Engineer: The target is a DUF1456 domain-containing protein from a Campylobacterales bacterium.

Target sequence: MKNNEVIKKIIEAIDIDLDSVVEIYKLVDYNIKLDTLQRWFLSPNDDNFLLCSYEDLGNFLDAFIIFKRGASKDTKRSDEPIALTNNLILKKLRVALNLKEPEIEIIFALGEVSLTKQQLSSLFRKEGHKNFKECSDDILISFLDGLGEFYYTSGDSKIS

Starting minibinder: SEFTPEERRQGFRYLLRFAARPGREISEAAEQFLLDLINQGNDPEFNRQAAELLEEAARRNPNARPAVERLLRKLAERDPDFAPVAERFRAQ

Computed backbone of the complex, before any changes:
């Protein structure tokens, strides 16, 4: 259920239609139907509601990196099961959107969250680092809300 | 973090265009971020653009006026050329 909200907010922030999402998924050979995407957006009380899995969300983020940055030898499809943490979601979005630290600070401020430089840095450290801090669901959602405002007010081009 | 002059201007533009929308308020987090940008330097070009954006946000959205007044006062403390702007705004 959280992953449905997360992918919905990402799609809305970058303002792409669901047909484009299907094409993005093809970049990592992940076959997903338009009907499945539409069912992620239904009310959780709808009989046709589908949960967006961590695999679905992770493959989207990896495909989105390729879509925005191009296919490169440094971008590998992984067959390893990976727990997709909120920190990893942030890291993948930073890569895909080529966000520099000042832009990340602006996005969080637009999402109405005040983070110190140390707090922000801690969210992007590798898990296991002594200064690593786990990103809460609330912090992730605030970032995604700010991301929507960032693209709306910046005048940046929509993703084609 | 240290912002370049262009990044400081971008930060002001993003936050104040958001605040200028009807019914919006400048949150405590957003106000503190804007204050930090003011405090990072005393560049005349940035100060002029910041004052213009602050006044425009308050003109378009009355809910933003209290935060704009506070930010203009802080700007005037750092750049006395803006003391007349801050006083004129307060008197309105």

Analyst: All structures and outcomes here are a model's predictions, plausible but never measured.

Engineer: The first step is F3Y, in a binder loop where phenylalanine rests on the target's P102 and E105. What happens?

Analyst: It is predicted to weaken binding, with no reliable pose. The added hydroxyl may be awkward to accommodate there. Throughout, residues numbered 100 or higher are the target's, and lower ones the binder's.

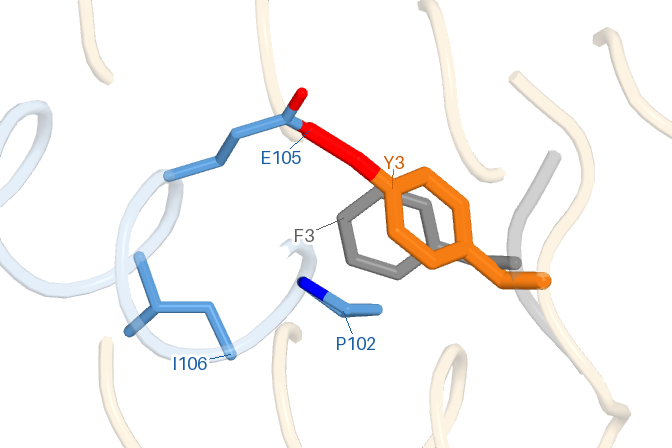
F3Y near P102, E105 and I106, with the old side chain gray, the new orange and target residues blue. In every panel, a dashed line is a polar contact in that particular model; the text goes by what most predictions agree on, which may be fewer bonds.

Engineer: What about Y14D, F18E and S27R? In helix 1, Y14 touches I106, F150, T153 and S154, and F18 touches L110 and E149. Loop residue S27 meets E112.

Analyst: The trio underperforms in silico and cannot be placed confidently. Acids probably suit this largely hydrophobic patch poorly, especially near E149.

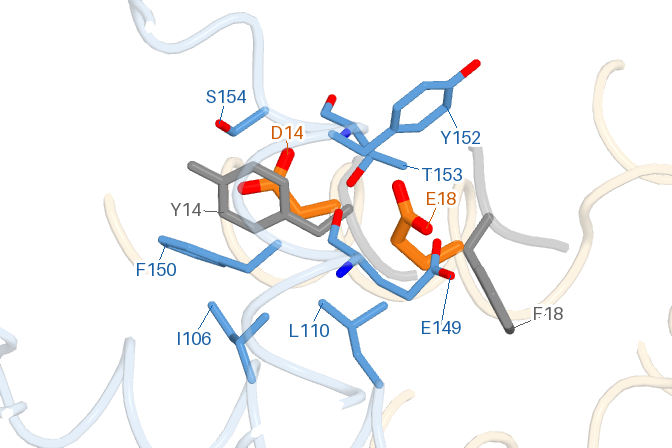
Y14D and F18E overlaid on the earlier pose, near I106, L110, E149 and F150.

Engineer: Next come E7Y, F18M and S27W. E7, in helix 1, lies against P102, F18 against L110 and E149, and S27 against E112.

Analyst: This variant is less likely to bind, by the model. Without a dependable pose, contacts cannot say why.

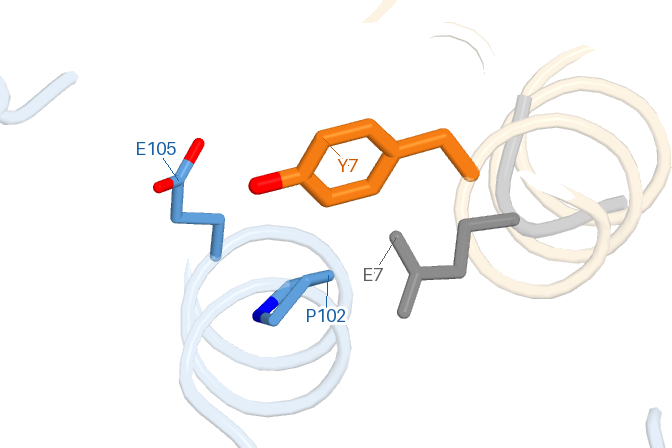
E7Y overlaid on the earlier pose, near P102 and E105.

Engineer: And A30V alone, in helix 2, where alanine just grazes A109?

Analyst: That replacement is predicted to be damaging, and the pose is uncertain. Branched valine may fit badly in these surroundings.

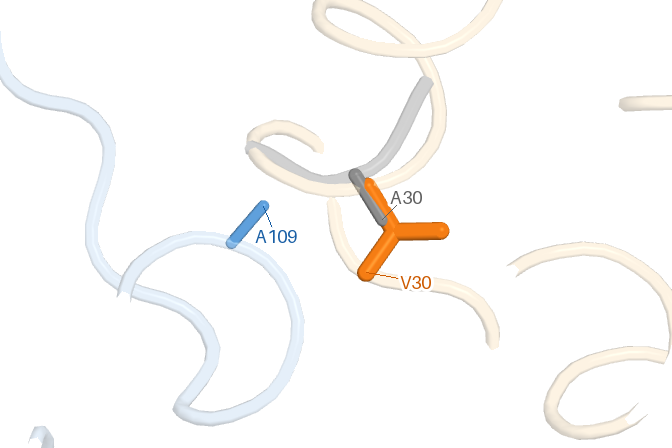
A30V beside target A109.

Engineer: Y14R, L15Q and F18L all alter helix 1, where the original residues cover I106, A109, L110 and F150, among others. How do they fare?

Analyst: They are predicted to weaken binding, and no clear pose emerges. Polar side chains at 14 and 15 could cover that surface less well, though no replacement is isolated.

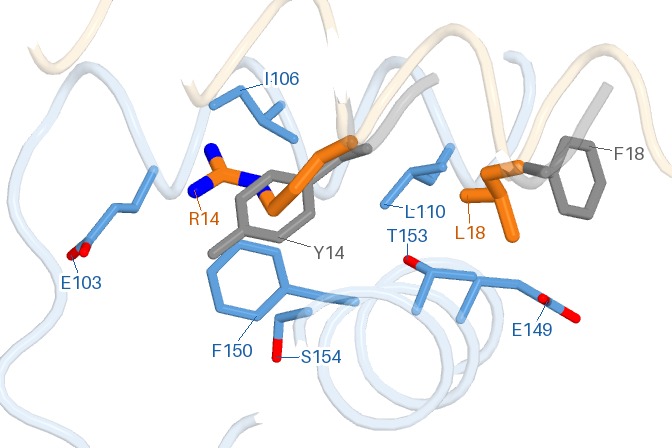
Y14R and F18L overlaid on the earlier pose, near I106, L110 and F150.

Engineer: Now F3Y joins R17K and A29S. F3 touches P102 and E105, R17 in helix 1 has no steady partner, and A29 in helix 2 meets E112, V113 and S114.

Analyst: The combination underperforms in silico, its placement unresolved. F3Y is unfavorable alone and may account for this.

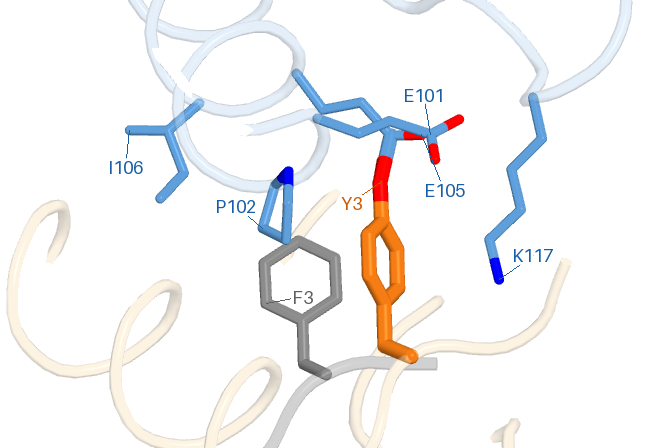
F3Y near target P102, E105 and I106.

Engineer: What of F3L, F18L and N61D? This removes the rings lying on P102 and L110, while loop residue N61 has no lasting target contact.

Analyst: Binding is predicted to weaken, again without a trustworthy pose. Leucine may cover less surface than those rings. The starting sequence remains the working design.

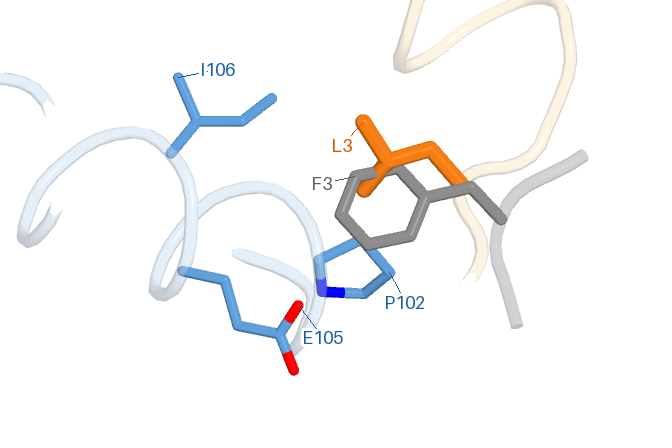
F3L near target P102, E105 and I106.

Engineer: Then Q10L, Y14K and A29P. Q10 in helix 1 has no regular partner, Y14 lies on the I106 and F150 patch, and A29 on E112 through S114.

Analyst: This step is predicted to strengthen binding greatly and becomes the working design. L10 covers I106 and F150. K14 lies along I106, L110 and F150 and hydrogen-bonds to the F150 backbone. P29 touches E112 and S114, while R24 loses its salt bridge to E149. Added hydrophobic cover and the backbone bond plausibly help, but the three replacements share the credit.

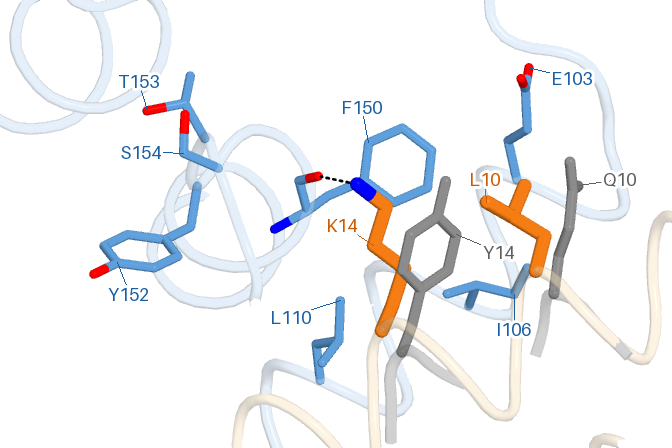
Y14K and Q10L near target I106, L110 and F150.

Engineer: How about K14I, replacing the lysine that bonds to the F150 backbone?

Analyst: It underperforms badly in silico. I14 touches L110, F150 and T153, but the hydrogen bond disappears, L10 leaves F150, and F3 leaves I106. The site seems to favor a long chain ending in a hydrogen-bond donor.

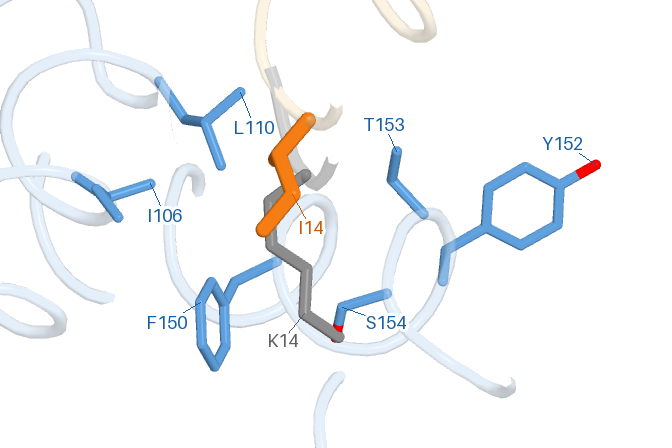
K14I near target I106, L110, F150 and T153.

Engineer: Next are E7D, A19V and L53F. E7 touches P102. Neither A19 in helix 1 nor L53 in helix 3 consistently reaches the target.

Analyst: The set is predicted to be advantageous, and all three carry forward. D7 keeps P102 and adds a salt bridge to K100, V19 still lacks a partner, F53 brushes I159, and F18 gains E112. The shorter acid may position its charge better, though its contribution is not isolated.

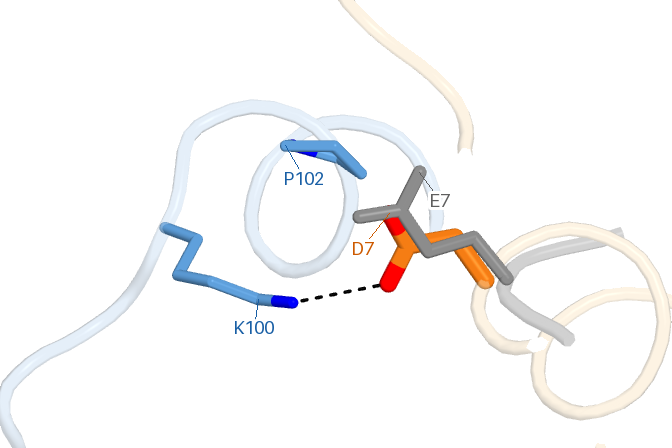
E7D near target K100 and P102.

Engineer: What about R17L, R21H and R24N? R17 now hydrogen-bonds to the backbones of E149 and Y152. In the loop, R21 pairs with E149 and touches Y152, while R24 skims E112 and E149.

Analyst: The variant is far less likely to bind, by the model, and has no reliable pose. Removing three arginines probably costs both hydrogen bonds and attraction to the target's acids.

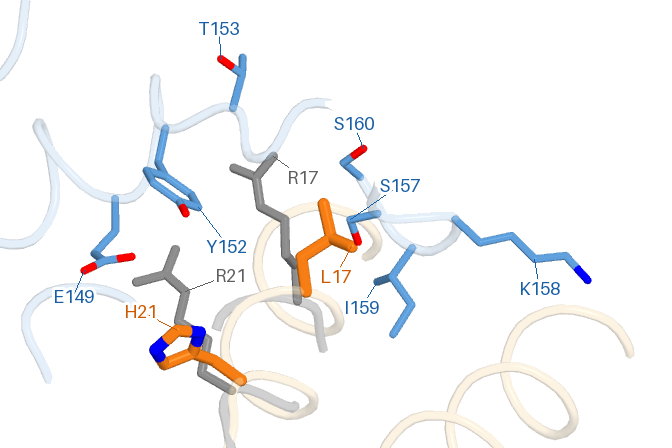
R17L and R21H overlaid on the earlier pose, near E149 and Y152.

Engineer: A30V comes up again, with A30 now making no steady target contact. What happens?

Analyst: Here it outperforms the working design in silico and is kept. V30 rests against E112. Since the same replacement is unfavorable in the starting sequence, the intervening changes, perhaps neighboring P29, seem to let valine fit.

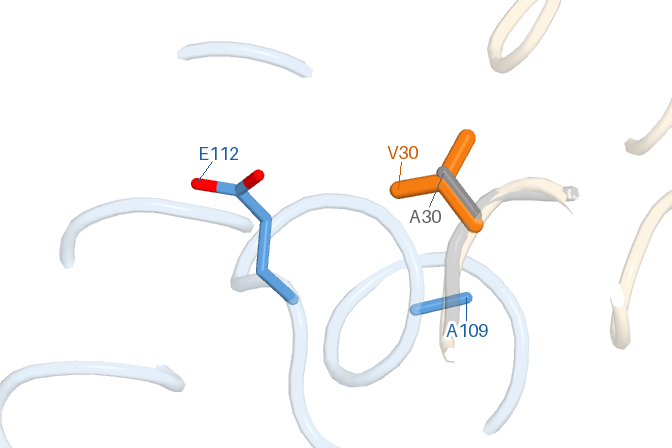
A30V near target A109 and E112.

Engineer: And D7E, R17L and F33Y? D7 pairs with K100, R17 bonds to the Y152 backbone, and F33 in helix 2 covers E105, I106 and A109.

Analyst: Together they are predicted to be severely damaging. E7 keeps only P102, L17 touches I159 instead, and Y33 retains its partners. F3 also loses I106, and V30 loses E112. The missing salt bridge and backbone bond are likely causes, though the new hydroxyl could contribute.

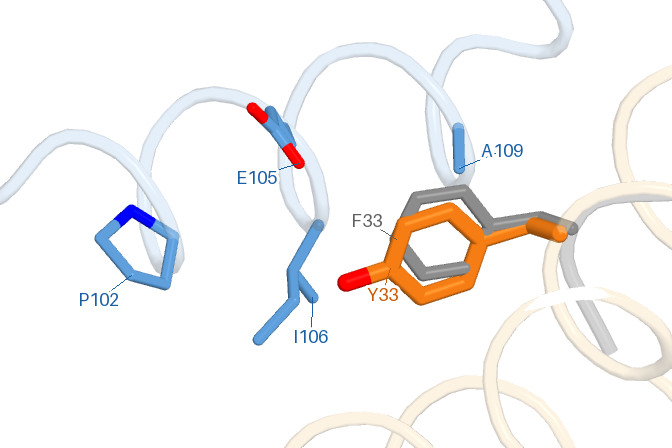
F33Y near target E105, I106 and A109.

Engineer: Now R17Q, F53L and E56D. R17 bonds to the Y152 backbone, while in helix 3 E56 touches I159 and F53 only grazes it.

Analyst: These are predicted to be tolerated, with little change, so the working design stays. Q17 preserves the bond, while L53 and D56 lose touch with the target. This suggests that hydrogen bonding matters more than charge at 17, and that I159 contributes little.

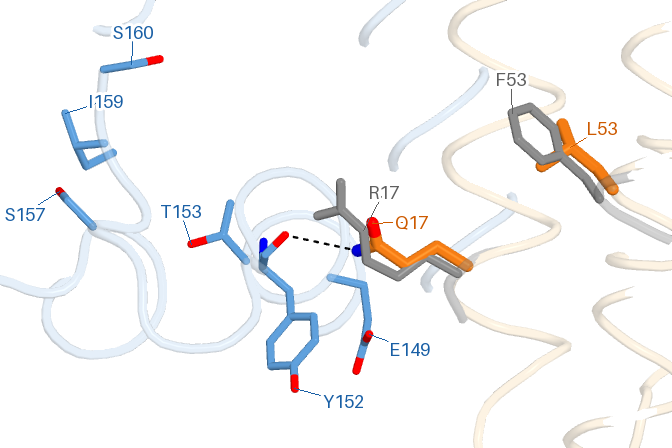
R17Q and F53L near target Y152 and I159.

Engineer: What of R13H, L15F and R17H in helix 1? R13 touches S160, L15 covers A109 and L110, and R17 holds the Y152 backbone.

Analyst: Predicted binding weakens sharply. H13 loses contact, F15 extends to I106, H17 trades the backbone bond for I159, and P29 loses contact with V113. The lost bond may matter again, as may extra bulk at 15.

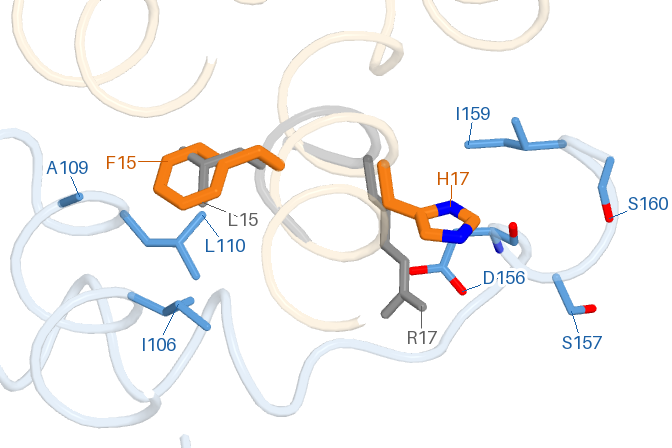
L15F and R17H near target I106, A109, L110 and I159.

Engineer: And F3W, where phenylalanine now lies on P102, E105 and I106?

Analyst: It performs about equally in silico and is not adopted. W3 keeps those partners and hydrogen-bonds to E105, while R13 gains I159. A larger ring apparently fits, so tyrosine's earlier trouble may reflect its hydroxyl or the different surrounding sequence.

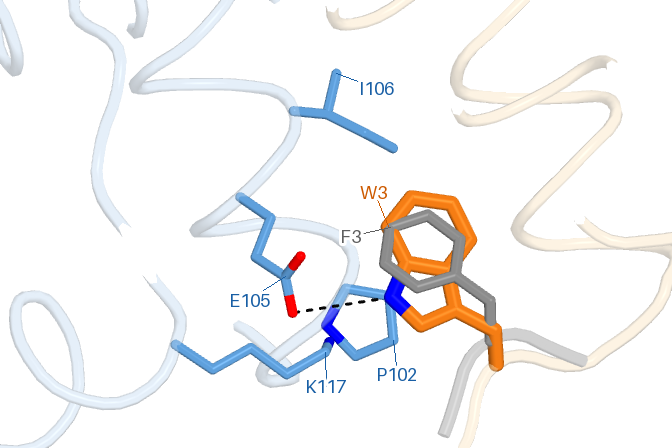
F3W near target P102, E105 and I106.

Engineer: Next, F3Q, G11F and K14E. F3 covers that same patch, G11 in helix 1 scarcely reaches I106, and K14 bonds to the F150 backbone.

Analyst: This variant is much less likely to bind, by the model, and its placement is uncertain. Losing the ring, crowding position 11 and replacing a donor with an acid could each hurt.

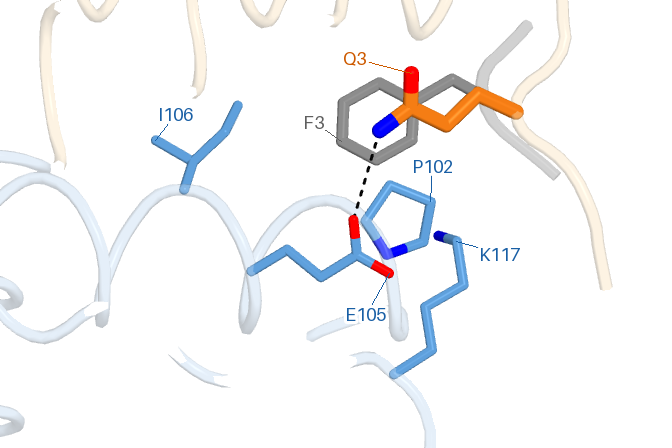
F3Q near target P102, E105 and I106.

Engineer: How do L15M, F18Y and V30K fare? L15 touches A109 and L110, F18 touches L110, E112 and E149, and V30 meets E112.

Analyst: They underperform in silico. M15 keeps its partners, and K30 gains a salt bridge to E112 and a hydrogen bond to the L110 backbone. However, Y18 loses E112 and P29 loses V113. The new polar contacts may not repay the disturbed packing.

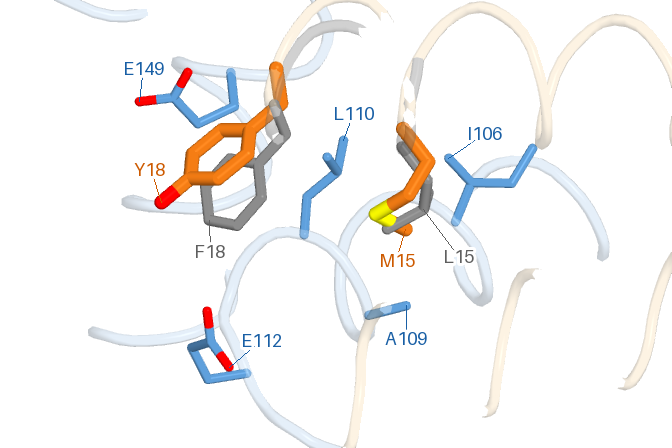
F18Y and L15M near target A109, L110, E112 and E149.

Engineer: Which design comes out best overall?

Analyst: The one carrying E7D, Q10L, Y14K, A19V, A29P, A30V and L53F. It is predicted to bind far more strongly than the start, with a confidently modelled interface.

Final sequence: SEFTPEDRRLGFRKLLRFVARPGREISEPVEQFLLDLINQGNDPEFNRQAAEFLEEAARRNPNARPAVERLLRKLAERDPDFAPVAERFRAQ

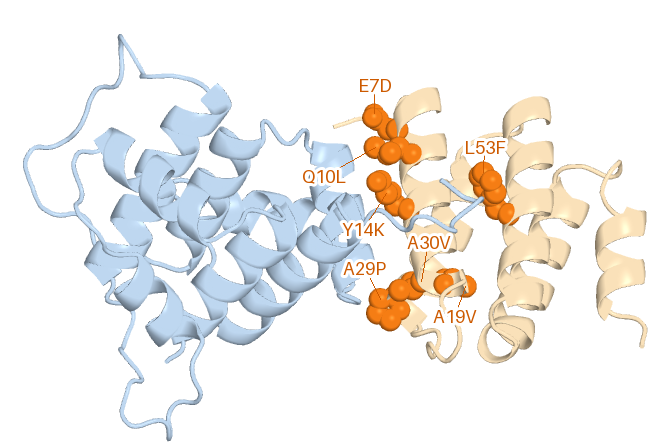
The final complex, with the target pale blue, the binder pale orange and changed side chains as orange spheres.

Engineer: So what does this target want from a binder?

Analyst: The predictions favor hydrophobic cover over target P102, I106, A109, L110 and F150, supplied by phenylalanine or tryptophan at binder position 3, leucines at 10 and 15, and phenylalanines at 18 and 33. Compact P29 and V30 suit the target's E112 loop, though valine's benefit depends on context.

Around that core, they favor lysine at 14 and arginine or glutamine at 17, donating hydrogen bonds to the F150 and Y152 backbones. D7 pairs with target K100, and R21 and R24 with target E149.

They disfavor isoleucine at 14 and, in the starting context, tyrosine at 3. Combined replacements also argue, less directly, against acids at 14 or 18, losing the backbone bond at 17, stripping the loop arginines, and trading packing for extra polar contacts.